# Shaping an antibody against a 4Fe-4S Mo/W bis-MGD-type domain-containing protein

The target is a 4Fe-4S Mo/W bis-MGD-type domain-containing protein from Bacillota, possibly a single domain of it. The surface covered by the binder, an antibody Fv, combines helices bearing hydrophobic side chains with a long loop that offers exposed backbone and acidic groups.

Target sequence: MTRDIICTACPMGCPVTVELGENNAVLSVRGNQCKRGEKYAVAECTNPMRSLTSTVKVKGGVNPLVPVRSAKPVPKHLMLECMKIINAAEVAAPAAIGTVVVENILGTGVDIITTGSCPAKE

Starting Fv: VH: QVHLVQSGSELKKPGASVKVSCKASGYESTPGLVKWVRQAPGQGLEWMGWIAKSDGFPAYAQGFTGRFVFSLDTSVDTAFLEISSLKTEDTGIYYCATNVQKPRKTRNGIITSKDVWGRGTLVTVSS VL: QSVLTQPPSASGTPGQSVNISCSGSSSNIGISNVYWYQQLPGTAPKLLIYRNSSRPSGVPDRFSGSKSDTSASLAISGLRSEDEADYYCATLDQSLFAWLFGGGTKLTVL

Predicted starting complex, target first:
Amino acid sequence: MTRDIICTACPMGCPVTVELGENNAVLSVRGNQCKRGEKYAVAECTNPMRSLTSTVKVKGGVNPLVPVRSAKPVPKHLMLECMKIINAAEVAAPAAIGTVVVENILGTGVDIITTGSCPAKE
Amino acid sequence: QVHLVQSGSELKKPGASVKVSCKASGYESTPGLVKWVRQAPGQGLEWMGWIAKSDGFPAYAQGFTGRFVFSLDTSVDTAFLEISSLKTEDTGIYYCATNVQKPRKTRNGIITSKDVWGRGTLVTVSS
Amino acid sequence: QSVLTQPPSASGTPGQSVNISCSGSSSNIGISNVYWYQQLPGTAPKLLIYRNSSRPSGVPDRFSGSKSDTSASLAISGLRSEDEADYYCATLDQSLFAWLFGGGTKLTVL
């Protein structure tokens, strides 16, 4: 099986063709202009990664929600499960920027952190 | 508490296949992924990869593509590792592991991660 | 040839402090959280340190972790005979898109 991938490792967007065998074995990579493009295309076919942005509930804050992101990209195939955990999460006010809300989400080694702040109510 | 219960030891000849099971049990929610780790005799730990329960997508570490297959049977909360065309260098202990995310009250109000490991399944491949 | 390099052994006497190092790169330890596992003889690994320096419930505070630049360290103070085990660092490598273990360090308590 072959997949055509547009490399986003740089602004040029090189087209790369990846040939896959059984159990997602990479048989060949063609069209890449550099080693970075090869690594990108292989990753996209075998373990695609995505940035995650969302909100979490704030307990005792002036606002009911605070924005969060994954500290690093997470596996695309875990996104639904990540969102279930984030939707159930709650952070106590006051919340500072960069506060870890979820540690090592789903064993990925990636934390979910706040990207905004929320002061406590009086 | 979540526990991972692995199938018993296996003795196989080269060229055979083996299927190791890893069943999640306990009264809490089942984990969202299962990770597999190999430890050859007298050697360190090697990540083999993981499988996501949400869509059954496996991700294999380099060196574990081909003969190694992760699968799930979500009806019984069980993950499987199948190794085909066994070689003597496949001898080792195979662990399954997962992370349980539980809300806990802390000063930071964070959701913590609890690491859970099976006891391991010894696979011996010998002529 | 582990990407994460640990000394193969370390030793100390009861009551002493010992440090176990883990050397990596900018694509792993430099940008990712470091985890430490303890493996007692004949048992499954047990998480000892997560997020560089945090301890799970039940892990004594004489175990501590730190990282600086592309290296991490596990410190064990007040060394006890039951600390004799293999110790592994672990982290996510962003360039390889892979979770890694260090080669392991056998700690002997004399």

All structures and binding outcomes here come from computation, and none has been measured. HC and LC mark the binder's heavy and light chains, numbered sequentially rather than by an antibody scheme.

In the starting model, CDR-H2 lies against target N47, P75 and H77. CDR-H3 pairs with the backbone of target V101 and E103, while LC R51 forms salt bridges with target E103 and D111. Each round mutates the current lead, meaning the best design so far.

## Round 1: HC S113I

HC S113I gives a large predicted loss. The original serine in CDR-H3 only grazes target E103 and N104, and the variant cannot be placed reliably. A branched hydrophobic side chain may fit poorly beside these polar residues. The starting design remains the current lead.

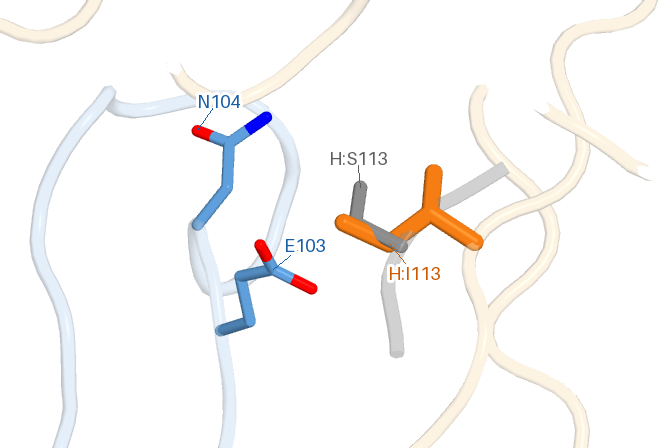
HC S113I is shown with the old side chain in gray, the new one in orange, and target E103 and N104 in blue. Each close-up shows one of several predicted models, with close polar atoms joined by dashes; a bond that most other predictions lack is treated as absent in the text.

## Round 2: HC S54N, HC S113G, LC Y35H

With HC S54N, HC S113G and LC Y35H, predicted binding is greatly reduced. In the current lead, HC S54 hydrogen-bonds to the backbone of target H77 and rests against target E81, while LC Y35 lies on target G109. The variant has no dependable pose, so the loss cannot be traced to a particular contact. All three mutations are dropped.

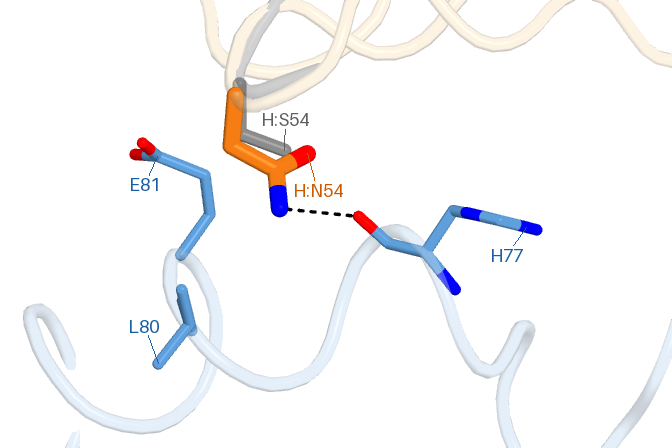
HC S54N is shown beside target H77, L80 and E81.

## Round 3: HC A59G, LC R51K, LC F97Y

The combination of HC A59G, LC R51K and LC F97Y is computed to be strongly unfavorable and is discarded. Glycine removes the methyl group from a residue that meets target N47. Lysine keeps the charge of LC R51 but lacks the broad guanidinium group suited to bridging target E103 and D111. Either change could matter, as could the new hydroxyl near target K39, but the variant's placement is too uncertain to tell.

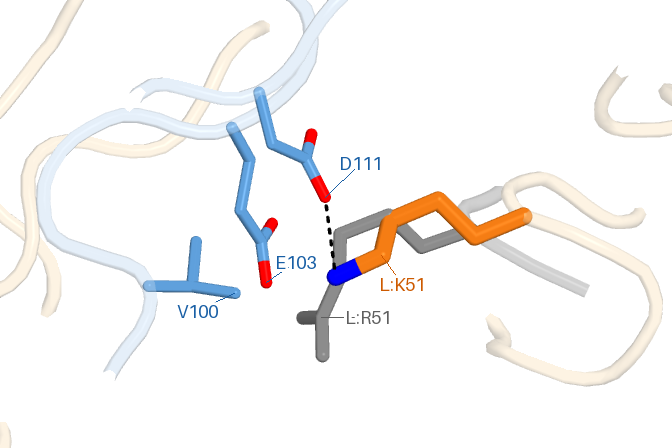
LC R51K appears with target V100, E103 and D111.

## Round 4: HC S54R, LC R51Y, LC S95N

A design carrying HC S54R, LC R51Y and LC S95N is expected to be a much weaker binder. Tyrosine removes the charge facing target E103 and D111, and arginine adds bulk beside target H77 and E81. LC S95 only brushes target K39 to begin with. With no trustworthy model of the new complex, lost charge and crowding are only possible causes. The current lead stands.

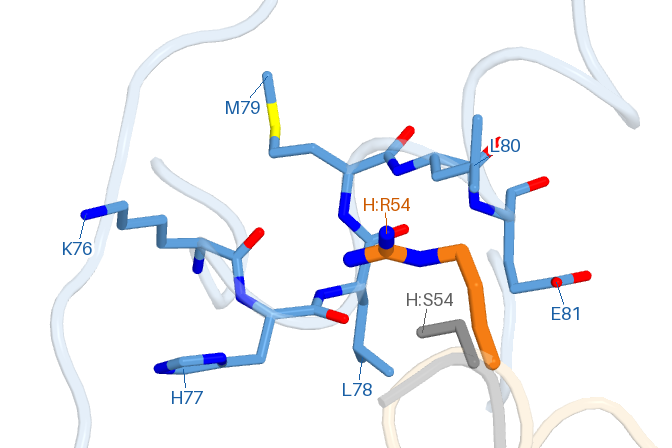
HC S54R is laid onto the earlier design's pose, beside target residues K76 through E81.

## Round 5: HC W50M

HC W50M on its own brings a predicted loss. The CDR-H2 tryptophan sits against target N47 and P75, whereas methionine hardly reaches them. This suggests that a broad, rigid ring covers the patch better than a slender hydrophobic chain. The tryptophan stays.

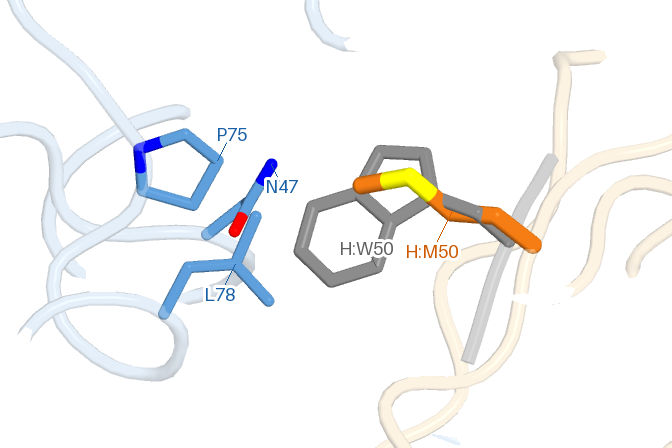
HC W50M is drawn with target N47, P75 and L78.

## Round 6: HC A52V, HC Q101H, LC S95I

Predicted binding is improved by HC A52V, HC Q101H and LC S95I. Valine settles against target H77 and L78, which alanine only skims. HC H101 keeps glutamine's contact with target I85 and its hydrogen bond to the backbone of target N104. It also trades packing against target I105 for target L106 and bonds to that residue's backbone. LC I95 makes no lasting contact.

Elsewhere, the HC S113 backbone gains a hydrogen bond to target E103, while LC R51 loses its salt bridge there and HC S54 loses its bond to target H77. Fuller packing and new hydrogen bonds plausibly outweigh these losses, though no mutation can be credited alone. All three enter the current lead.

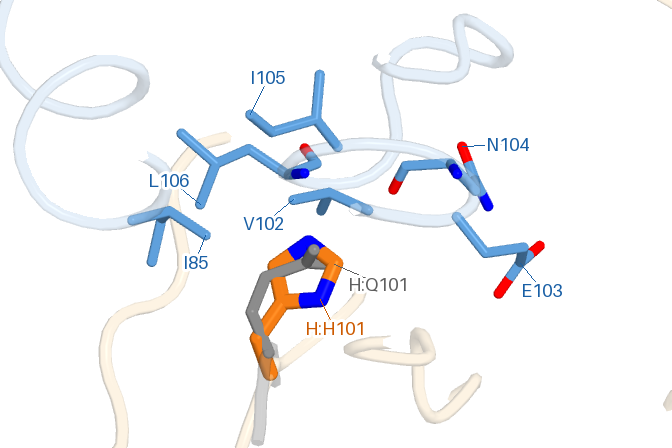
HC Q101H is shown with target I85 and target residues V102 through L106.

## Round 7: HC R107S, HC T112I, LC S32E

Together, HC R107S, HC T112I and LC S32E are computed to be unfavorable. HC 107 and LC 32 have no persistent target contact before or after, and HC 112 stays at the fringe of target E103. The pose shifts, however: HC R104 gains a salt bridge to target E103, while HC K35 loses its hydrogen bond and packing with target G107. The mutated residues' own contacts do not explain the result, and the set is dropped.

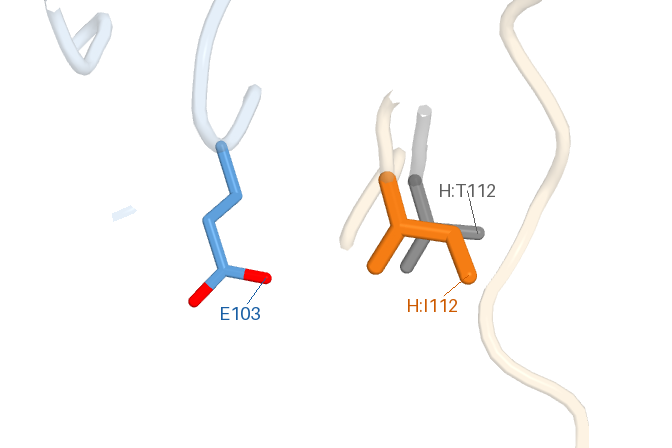
HC T112I is drawn next to target E103.

## Round 8: LC S32E

Alone, LC S32E produces a large predicted loss. The CDR-L1 glutamate reaches target K72, whereas serine has no stable partner. Meanwhile, LC I31 loses contact with that lysine, and HC S113 loses its hydrogen bonds to target E103 and N104. These disruptions may cost more than is recovered as LC Y50 and LC R51 bond to target E103 again. The current lead is unchanged.

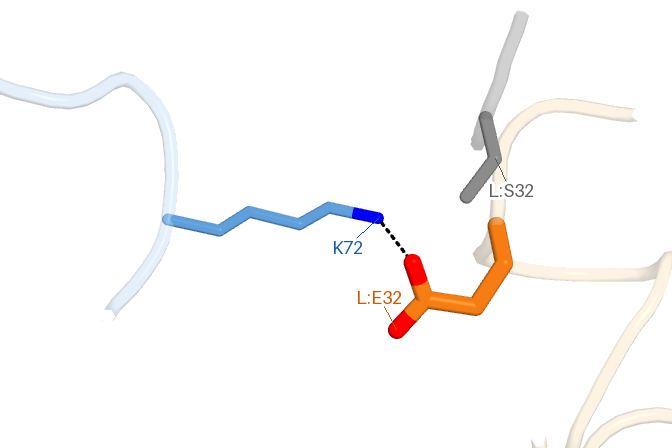
LC S32E appears beside target K72.

## Round 9: HC F57N, HC I110M, LC N33K

Predicted binding is reduced with HC F57N, HC I110M and LC N33K. Methionine keeps the contact with target V100 and adds target E103, and lysine turns a hydrogen bond with target D111 into a salt bridge. But asparagine gives up phenylalanine's packing across target T46, P48 and H77, and hydrogen bonds from HC K35 and HC D55 disappear. The lost aromatic surface is one plausible cause. None of the three is kept.

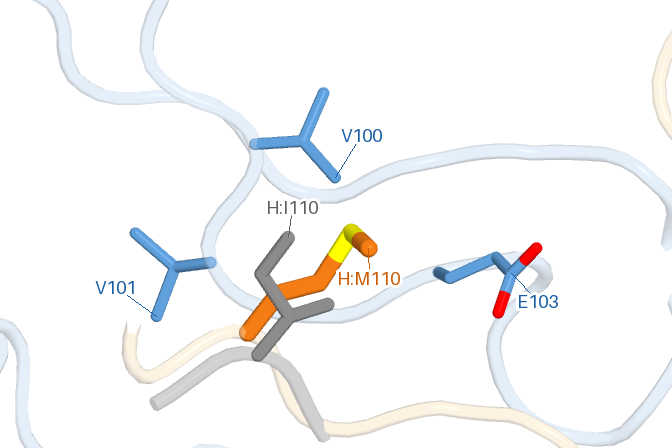
HC I110M is shown with target V100, V101 and E103.

## Round 10: HC I110R, LC Y35R, LC L92G

HC I110R, LC Y35R and LC L92G yield what is expected to be a far weaker binder. In the current lead, HC I110 rests on target V100, LC Y35 meets target N104, and LC L92 lightly touches the loop around target G109. Adding two charges and removing a leucine side chain may upset this fit, but no reliable pose emerges to confirm it. The variant is set aside.

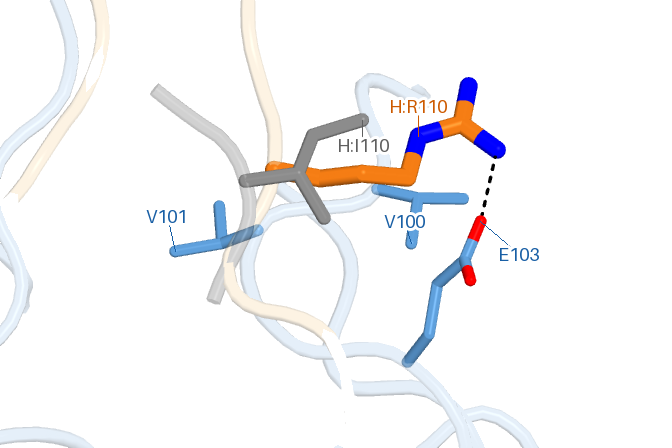
HC I110R is drawn near target V100, V101 and E103.

## Round 11: HC G32Y, LC Y50V, LC L92F

A predicted loss follows from HC G32Y, LC Y50V and LC L92F. Neither new aromatic ring finds a steady partner, although HC G32 grazes target L78 and L106 and LC L92 grazes the long loop. Valine retains only a trace of LC Y50's contact with target E103. Bulk appears to be added where it goes unused and removed where it makes contact. The current lead holds.

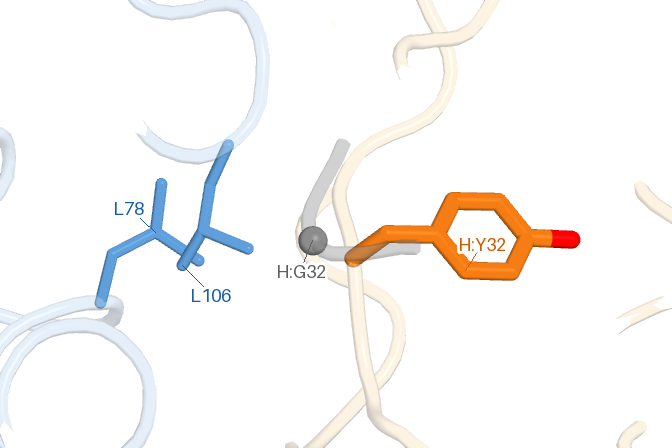
HC G32Y appears with target L78 and L106.

## Round 12: HC T106S, HC T112I, LC N28D

The set of HC T106S, HC T112I and LC N28D is computed to be favorable and is carried forward. HC I112 lies against target E103, which threonine scarcely reaches, while the other two positions remain without regular contact. The pose shifts, bringing framework residues HC Q62 and HC T65 into hydrogen bonds with target V26 and N23, respectively.

HC K35 lets go of target G107, as in round 7, so that contact seems dispensable. HC T112I also occurs in both rounds, and their opposite outcomes suggest that the accompanying mutations matter.

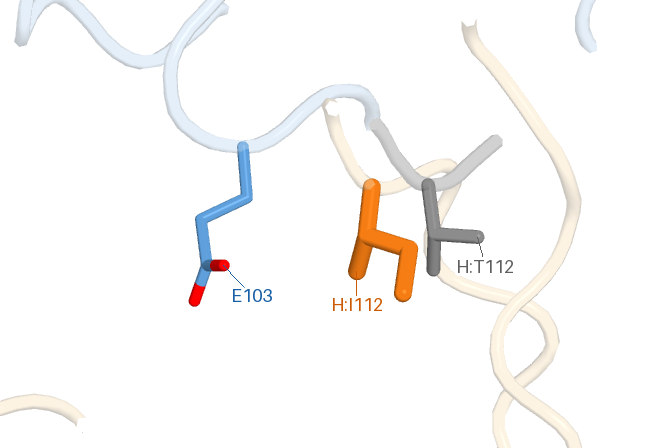
HC T112I is shown beside target E103.

## Round 13: HC V52Y, HC S54Y, LC Y35S

With HC V52Y, HC S54Y and LC Y35S, predicted binding is reduced. HC Y52 keeps valine's contacts, hydrogen-bonds to target N47 and reaches target P75, but HC W50 loses that proline. HC Y54 still touches target E81, yet lacks serine's backbone hydrogen bond to it and the contact with target L80. LC S35 loses a faint contact with target G109. The larger rings may displace useful interactions, and the current lead is retained.

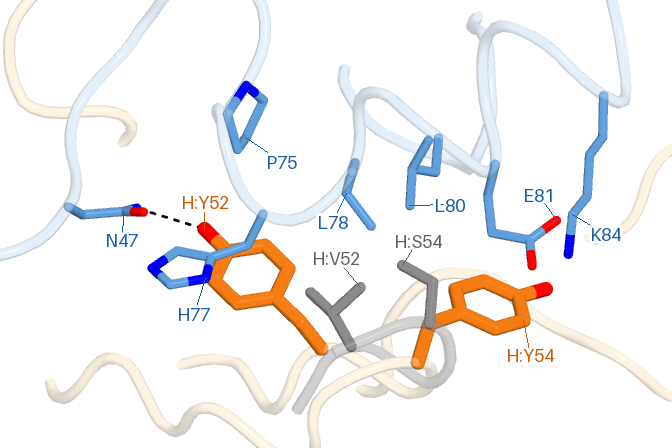
HC V52Y and HC S54Y are shown among target N47, P75, H77, L78, L80, E81 and K84.

## Round 14: LC S32E

On the current lead, LC S32E gives a predicted gain and is kept. Neither serine nor glutamate holds a steady target contact, so direct contacts do not explain it. Elsewhere, LC R51 gains a hydrogen bond to the backbone of target G109, and LC I95 meets target M49. The contrast with round 8 may reflect the shifted pose, in which glutamate does not settle on target K72.

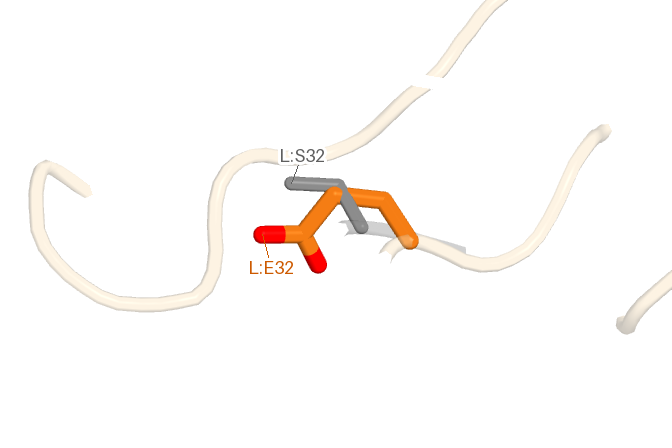
LC S32E is shown with no target residue close enough to draw.

## The resulting design

The best design comes from round 14 and is expected to be a much stronger binder than the start, with a confidently modelled interface. It carries HC A52V, Q101H, T106S and T112I, together with LC N28D, S32E and S95I.

Final Fv: VH: QVHLVQSGSELKKPGASVKVSCKASGYESTPGLVKWVRQAPGQGLEWMGWIVKSDGFPAYAQGFTGRFVFSLDTSVDTAFLEISSLKTEDTGIYYCATNVHKPRKSRNGIIISKDVWGRGTLVTVSS VL: QSVLTQPPSASGTPGQSVNISCSGSSSDIGIENVYWYQQLPGTAPKLLIYRNSSRPSGVPDRFSGSKSDTSASLAISGLRSEDEADYYCATLDQILFAWLFGGGTKLTVL

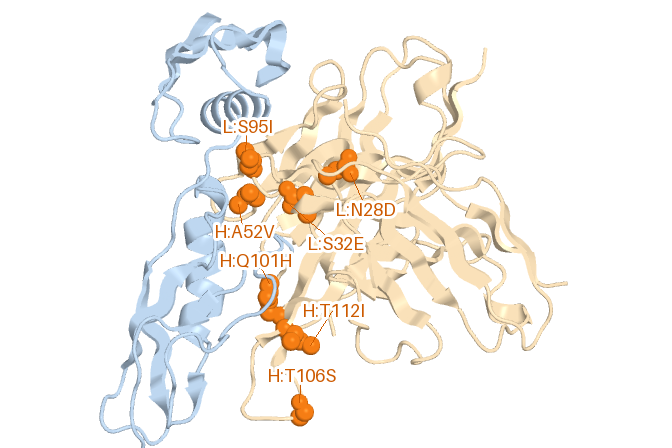
The whole complex shows the target in pale blue and the binder in pale orange, with side chains that differ from the start as orange spheres.

## What this target wants from a binder

Around target P75, H77 and L78, the predictions favor aromatic rings at HC 50 and HC 57, with compact residues at HC 52 and HC 54. Of these positions, only HC 50 is tested alone.

Along the long loop, they favor backbone hydrogen bonds flanked by hydrophobic packing, supplied by HC H101, I111 and I112 and a small, polar HC S113. Arginines match the acids: HC R104 pairs with target E103, and LC R51 with target D111.

The final model also places hydrophobic LC I95, L96 and F97 across target K39, V42, M49 and V74. LC D93 forms a salt bridge with target K39, and polar HC framework residues reach target N23 through V26.

The predictions argue against thinning HC W50 or placing isoleucine at HC 113. Less directly, they disfavor replacing LC R51 or LC Y35, or enlarging HC S54. Overall, they favor modest additions to existing packing, with peripheral mutations such as LC S32E judged afresh whenever the pose changes.